# Mutating a minibinder against lysozyme

The target was a lysozyme from Pseudomonadota.

Target sequence: MASGIRTFGIDVSHWNGKVSWDVVLKPDAPVTVHFAYVKASQLYLGASGHAVHQKDSEFDENWAALKHHGLKRGAYHYCMPEFTAQDMADLFLSVYHPSKGDLLPTLDVEDEYVRAIQAGTKTRSQLVAQIVEFGKILVTATGHQPFLYIRKDIADFLGNPPEFAAFPLWLANYNHPPTPPVPKPWTAYTLWQYSEQGHLAGVPGNCDLDYLNGPPTLLDSFVI

Starting binder sequence: QLFDDTKLTREDVALLNAVQANNPAEIEELFDAIARATGGSPRGQAESIERVIKMVRQLAGRSRHYKGNLSMLPRVEARLAEVRAEQ

Predicted complex (target, then binder):
């Protein structure tokens, strides 16, 4: 494995506003973007106590533009602890329709999981089981285990379950180390979100910046 | 603990979710829901909104994920000011 080579990509959502993909992906751009992830959906409890089925308002435009430009593209679902894996997968798959050659889907696990455990509304075991089940549903739907996007402190808080080894790791770490500390059970990251304060022509404001842990051809190992 | 141990109500969690999801229509609906849940009490509404703002700030301190789209937070802060003016 080429341990010093990294491949640059980005990830965006409606939080970024309107991305000008023609600008981002200009042939003469000073920075080459090799891949992009875009937010597809999120399921959350709304005002009436009913689930809000949110399709990211920029997903269709971002998804189509990436295909138009021939960029390796993937989608992610923002996971919430209050819902079953099946409920989240139903929403995600209603929005996200991958083609052969698209990057693996991603489960985005954030601080809501820590918060639910600290509030006593969920246990570590329940939430680990939910994540694992979501992975299994996506294996059935796509043929592939999804990425798990997670920070080390969240993975540690969930107890570093050995079951997480089944997911290729998309690690979030912004401390600017030469190599980010990787949580158990993993021994290496596949994707590393290394900044959430990047600046890229064509993306309004701050942009999430990612590395693939290897050369651009390694992307072909993480496609549907 | 990584987060404040103040318990959030169901409406508080829903507002936090709508802010995180950048859903302005849901945010406005949740201001009404909080008003109903607190019986219209300006103090009750303010306490609810304050809990949400505090949690958003804690989350933002852990992740700079909320780029310029933290523009939803000023609307929540403006609502707090409106409610306080009714006291």
């Amino acid at each position: 494995m080429a341990s010093g080579i990294r491949t640059f990509g980005i990830d965006v959502s409606h939080w970024n506003g309107k991305v000008s993909w023609d600008v981002v992906l200009k042939p003469d751009a000073p920075v080459t973007v090799h891949f992009a992830y875009v937010k597809a959906s999120q399921l959350y409890l709304g005002a009436s106590g009913h689930a809000v089925h949110q399709k990211d308002s920029e997903f269709d435009e971002n998804w189509a533009a990436l295909k138009h430009h021939g960029l390796k593209r993937g989608a992610y679902h923002y996971c919430m602890p209050e819902f079953t894996a099946q409920d989240m997968a139903d929403l995600f798959l209603s929005v996200y329709h991958p083609s052969k050659g698209d990057l693996l889907p991603t489960l985005d696990v954030e601080d809501e999981y820590v918060r639910a455990i600290q509030a006593g509304t969920k246990t570590r075991s329940q939430l680990v089981a939910q994540i694992v089940e979501f992975g299994k549903i996506l294996v059935t739907a796509t043929g592939h285990q999804p990425f798990l996007y997670i920070r080390k402190d969240i993975a540690d808080f969930l107890g570093n379950p050995p079951e997480f080894a089944a997911f290729p790791l998309w690690l979030a770490n912004y401390n600017h180390p030469p190599t980010p500390p990787v949580p158990k059970p993993w021994t290496a990251y596949t994707l590393w979100q290394y900044s959430e304060q990047g600046h890229l022509a064509g993306v309004p404001g701050n942009c999430d910046l990612d590395y693939l842990n290897g050369p651009p051809t390694l992307l072909d190992s993480f496609v549907i | 603990q990584l987060f404040d141990d103040t318990k959030l109500t169901r409406e508080d969690v829903a507002l936090l979710n709508a802010v995180q999801a950048n859903n302005p229509a849901e945010i406005e609906e949740l201001f009404d829901a909080i008003a109903r849940a607190t019986g219209g009490s300006p103090r009750g509404q303010a306490e609810s909104i304050e809990r949400v703002i505090k949690m958003v700030r804690q989350l933002a301190g852990r992740s700079r994920h909320y780029k310029g789209n933290l523009s939803m937070l000023p609307r929540v802060e403006a609502r707090l000011a409106e409610v306080r003016a009714e006291q």

All structures and binding outcomes here were predicted by computer, not measured.

## Step 1: L59R

Predicted affinity decreased sharply with L59R, in the binder's third helix. The leucine had rested against target D111. Arginine might seem a natural partner for that acid, but the variant could not be placed reliably on the target, so leucine stayed.

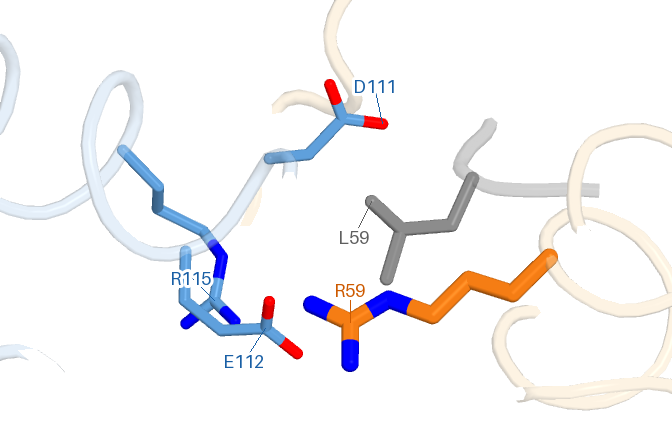
L59R near target D111, E112 and R115, with the old side chain gray, the new one orange and target residues blue. The close-ups each come from a single predicted structure, whose polar contacts are dashed; a bond that most other predictions lack is treated as absent in the text.

## Step 2: L59K

L59K also had a strongly negative predicted effect and was dropped. No dependable binding arrangement emerged. Together, the two mutations suggested that leucine's hydrophobic packing mattered more here than a charge complementary to target D111.

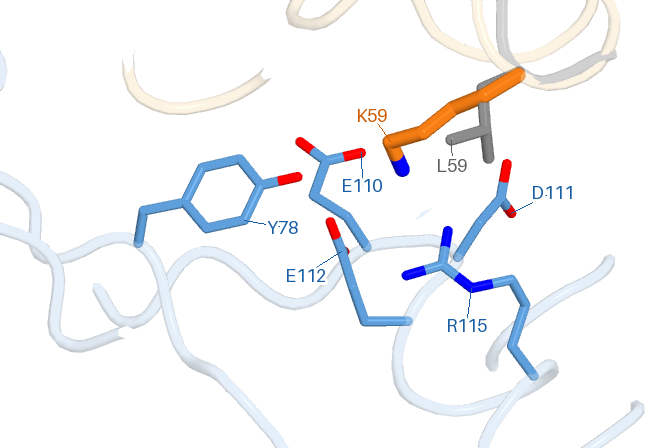
L59K beside target Y78, E110, D111, E112 and R115.

## Step 3: N69A

With N69A, in the fourth helix, computed binding went up greatly, and the mutation was carried forward. Alanine lay against target W15, as asparagine had. Elsewhere, binder R64 gained a salt bridge to target D208, while binder H65 and T6 met target Y78 and A119, respectively. A small nonpolar group may have suited the tryptophan ring and let the binder settle more closely.

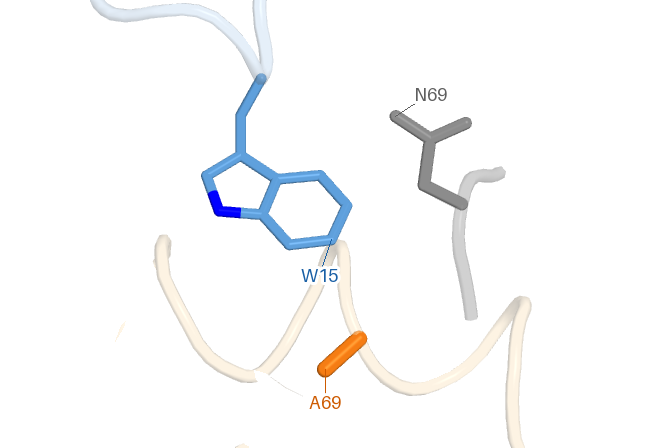
N69A beside target W15, with the old binder laid onto the new pose.

## Step 4: R62E

R62E, in the third helix, sent computed binding far down from the best design so far. Arginine had formed salt bridges with target D111 and D153, and its backbone had hydrogen-bonded to target R151. The variant's placement was uncertain, but glutamate would probably repel both acids.

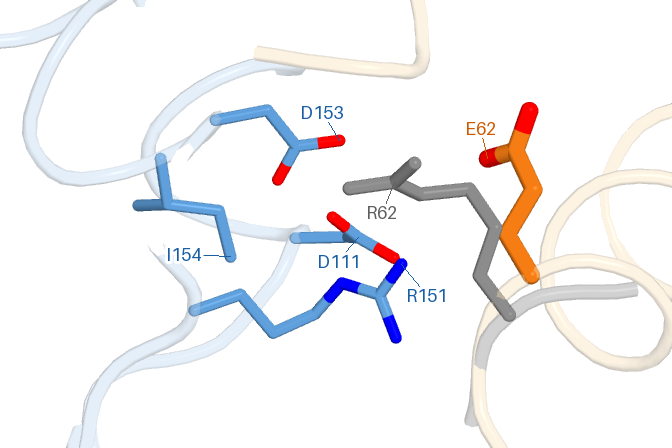
R62E laid onto the earlier design's pose, near target D111, R151, D153 and I154.

## Step 5: R62I

The predicted effect of R62I was strongly negative as well, and no convincing complex resulted. Isoleucine avoids repelling target D111 and D153 but cannot form salt bridges, which suggested that losing the attraction was costly in itself.

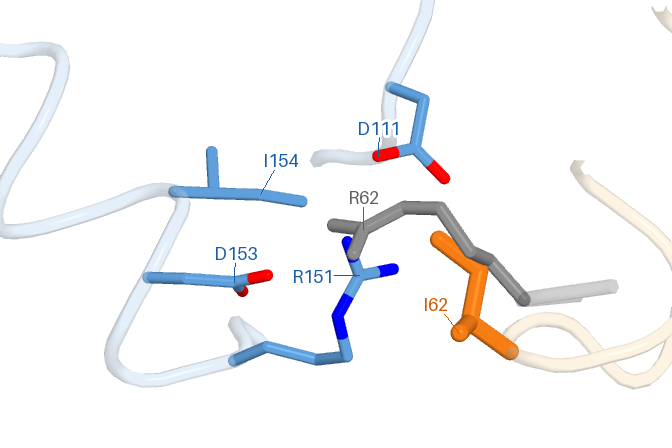
R62I near target D111, R151, D153 and I154.

## Step 6: R62W

R62W decreased predicted affinity steeply, leaving the binding geometry unresolved. Tryptophan offers a broad packing surface, but bulk apparently could not replace arginine's charge beside the target's acids.

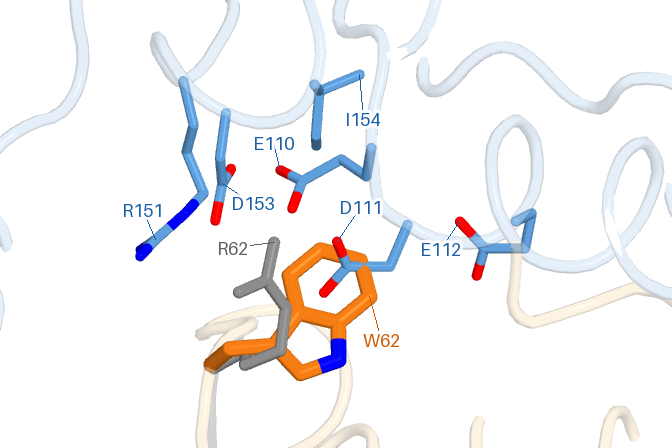
R62W laid onto the earlier design's pose, among target residues including D111, R151 and D153.

## Step 7: E26I

Computed binding went down heavily with E26I, in the second helix, so glutamate was retained. It had hydrogen-bonded to target Y44 and the backbone of target A47. Isoleucine's side chain can make neither bond, a plausible cause, although the variant's own contacts were too uncertain to read.

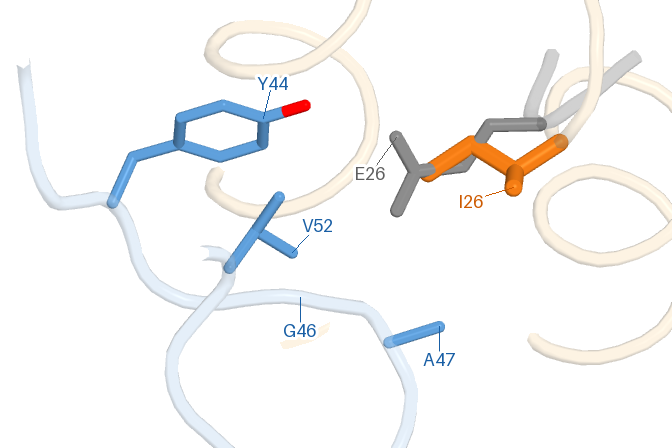
E26I beside target Y44, G46, A47 and V52.

## Step 8: Y66L

Y66L, in the fourth helix, had a large negative predicted effect and was set aside. In the best design so far, tyrosine lay against target E112 and hydrogen-bonded to it. Leucine only grazed target Y78, and new packing between binder H65 and target E110 did not compensate. Tyrosine's reach and hydroxyl group probably both helped.

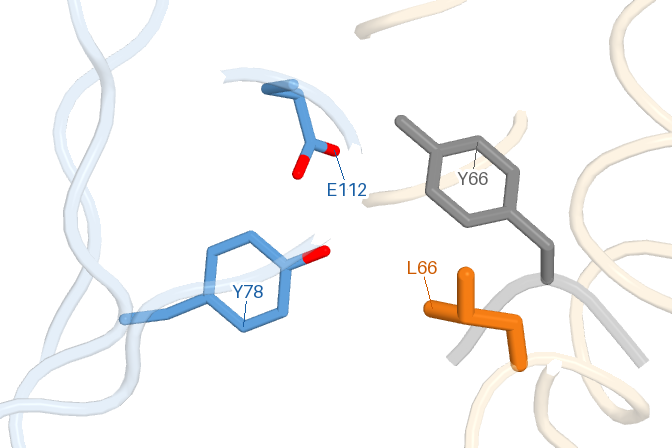
Y66L with target Y78 and E112.

## Step 9: R62K

Predicted affinity decreased greatly with R62K, and the variant found no trustworthy fit. Lysine kept the positive charge, so charge alone seemed insufficient. Arginine's flat guanidinium group, with its several hydrogen-bond donors, may be better shaped to span target D111 and D153.

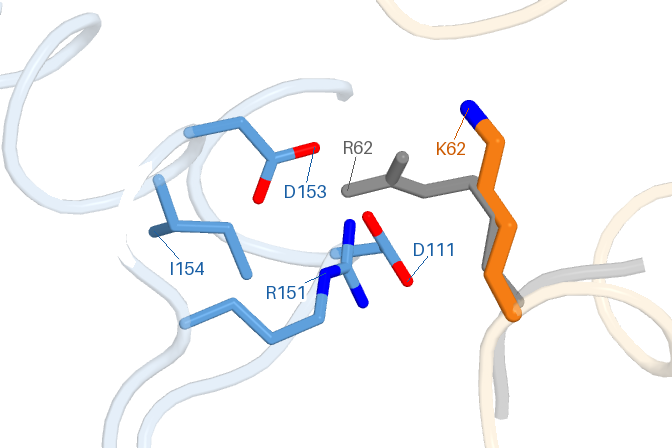
R62K near target D111, R151, D153 and I154.

## Step 10: R62H

R62H likewise took computed binding far down, with no clear docking position. Histidine is shorter than arginine and usually neutral, so it was unlikely to preserve the salt bridges to target D111 and D153. R62 stayed, and the best design so far still carried only N69A.

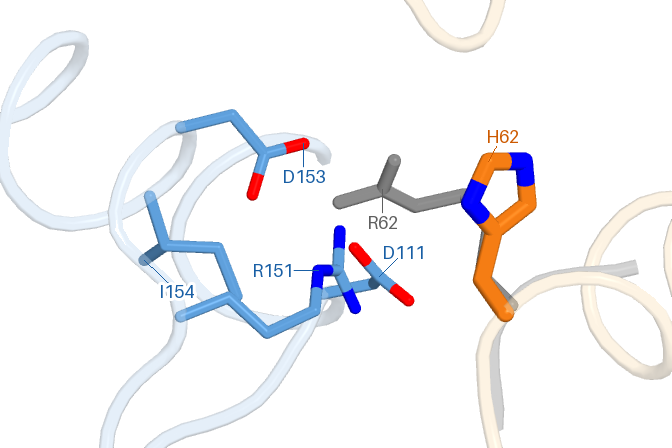
R62H near target D111, R151, D153 and I154.

## Step 11: A69Y

The predicted effect of A69Y was negative, and alanine was kept. Tyrosine still touched target W15, but binder R64 lost its salt bridge to target D208, binder Y66 its hydrogen bond to target E112, and binder K67 its packing against target E196. The larger ring may have nudged the fourth helix out of place.

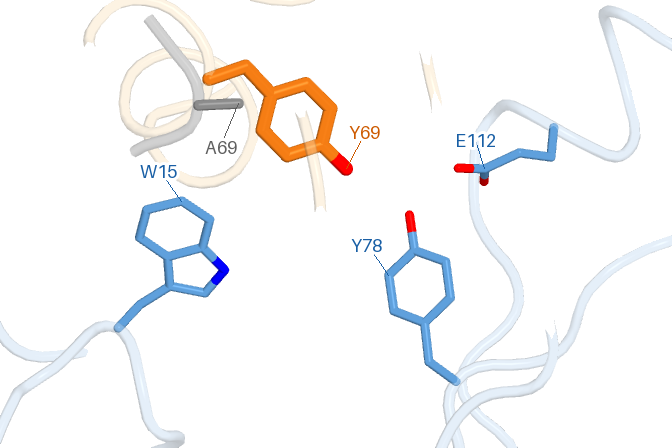
A69Y beside target W15, Y78 and E112.

## Step 12: K7Q

K7Q, in the binder's N-terminal loop, left predicted affinity essentially unchanged and was not adopted. Glutamine preserved lysine's hydrogen bond to the backbone of target A119 and added packing there. Binder R10 and E26 also gained packing against target L45 and Y44, respectively, a reminder that extra contacts need not improve a prediction.

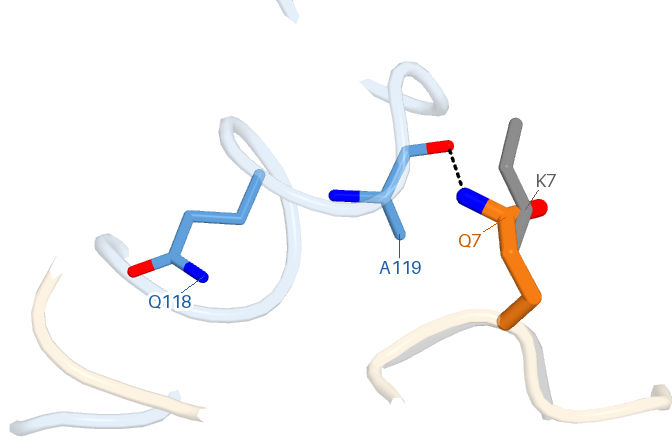
K7Q next to target Q118 and A119.

## Step 13: H65N

Computed binding went down with H65N, in the fourth helix, so histidine remained. It had nestled against target Y76 and Y78 and hydrogen-bonded to Y76. Asparagine kept only the Y78 contact, probably filling this aromatic site less well. Farther away, binder L2 lost a backbone hydrogen bond to target Q118, and binder T6 left target A119.

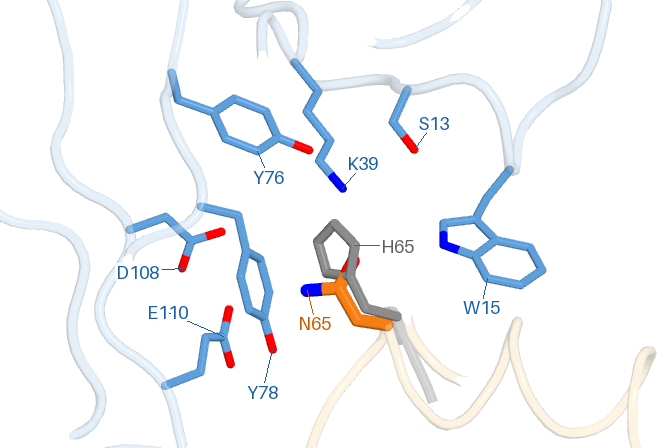
H65N among target residues including W15, Y76 and Y78.

## Step 14: F3P

Predicted affinity increased with F3P, in the N-terminal loop, making F3P/N69A the best design so far. Phenylalanine had covered target D111, V114 and R115, with a backbone hydrogen bond to target Q118, whereas proline touched only D111. Binder L2 now reached target D153 and F157, and binder D5 met Q118.

Proline restricts the backbone and may have favored this new loop arrangement. The gain came despite binder L2 losing its hydrogen bond to target Q118, binder T6 its contact with target A119, and binder R64 its salt bridge to target D208.

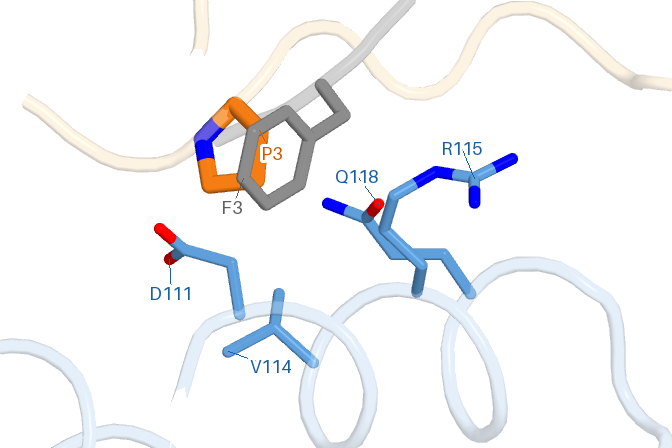
F3P beside target D111, V114, R115 and Q118.

## Step 15: Q20Y

Q20Y, in the first helix, had a strongly negative predicted effect and was discarded. Glutamine had hydrogen-bonded to target Q42 and Y78 while leaning on the latter. The variant gave no reliable complex, perhaps because a rigid ring could not fit where the slender amide had.

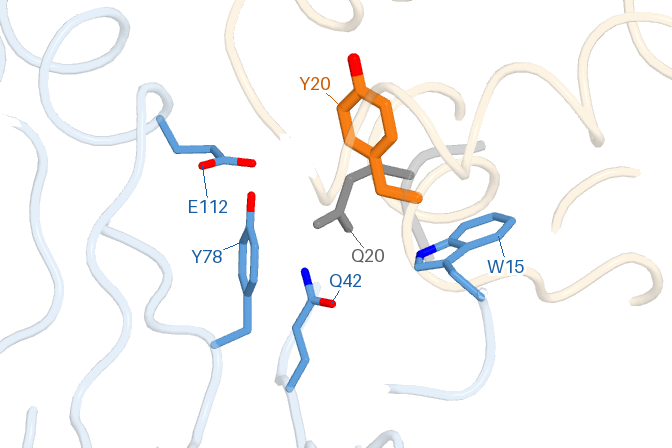
Q20Y near target W15, Q42, Y78 and E112.

## Step 16: D5F

With D5F, in the N-terminal loop, computed binding went up, and the mutation joined F3P/N69A. Aspartate had simply rested against target Q118. Phenylalanine hydrogen-bonded to it through the backbone and covered target D111, V114 and R115, as binder F3 once had. Refilling that partly nonpolar patch probably helped.

Binder P3 and T6 also gained contacts with target Q118, and binder V13 replaced L8 against target R115. Binder L2 and N17 lost their packing against target V114 and Y44, respectively.

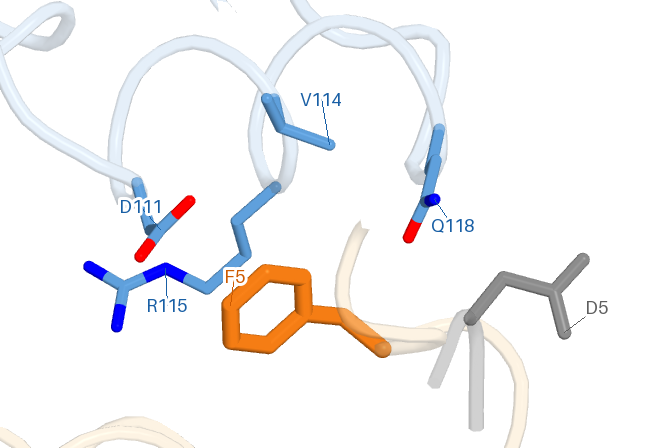
D5F beside target D111, V114, R115 and Q118.

## Step 17: H65K

H65K decreased predicted affinity and was not kept. Histidine had by now touched target W15, K39, Y76 and Y78. Lysine held both tyrosines and formed salt bridges with target D108 and E110, but gave up W15, K39 and the hydrogen bond to Y76.

Elsewhere, binder K67 gained a salt bridge to target E196 and binder N17 regained target Y44, while binder N22 and R64 lost hydrogen bonds to target H14 and E196, respectively. As with H65N, the ring's fit seemed hard to replace.

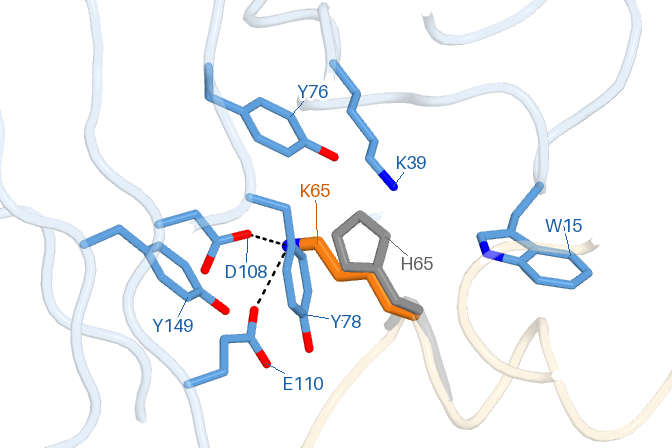
H65K among target residues including Y76, Y78, D108 and E110.

## The resulting design

The best design overall was F3P/D5F/N69A, with predicted affinity far above that of the start.

Final binder sequence: QLPDFTKLTREDVALLNAVQANNPAEIEELFDAIARATGGSPRGQAESIERVIKMVRQLAGRSRHYKGALSMLPRVEARLAEVRAEQ

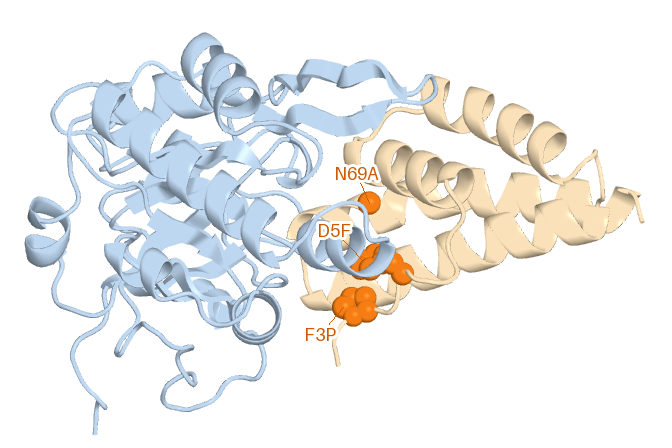
The whole final complex, with the target pale blue, the binder pale orange and side chains that differ from the start as orange spheres.

## What this target wants from a binder

The predictions favored arginine at binder position 62, spanning target D111 and D153, with hydrophobic leucine nearby at 59. They also favored hydrogen-bonding side chains at binder Q20, E26 and Y66, facing target Q42, Y44 and E112, respectively, and histidine at 65 against target Y76 and Y78. Small, nonpolar alanine suited position 69 beside target W15. In the binder's loop, proline at 3 was preferred and, with it in place, phenylalanine at 5 over target V114 and R115.

The predictions disfavored replacing binder R62, even with lysine, putting positive charges at 59 or 65 merely because acids lay nearby, or shrinking 65 to asparagine. They also argued against tyrosine at 20 or 69, and against trading the polar groups at 26 and 66 for aliphatic side chains.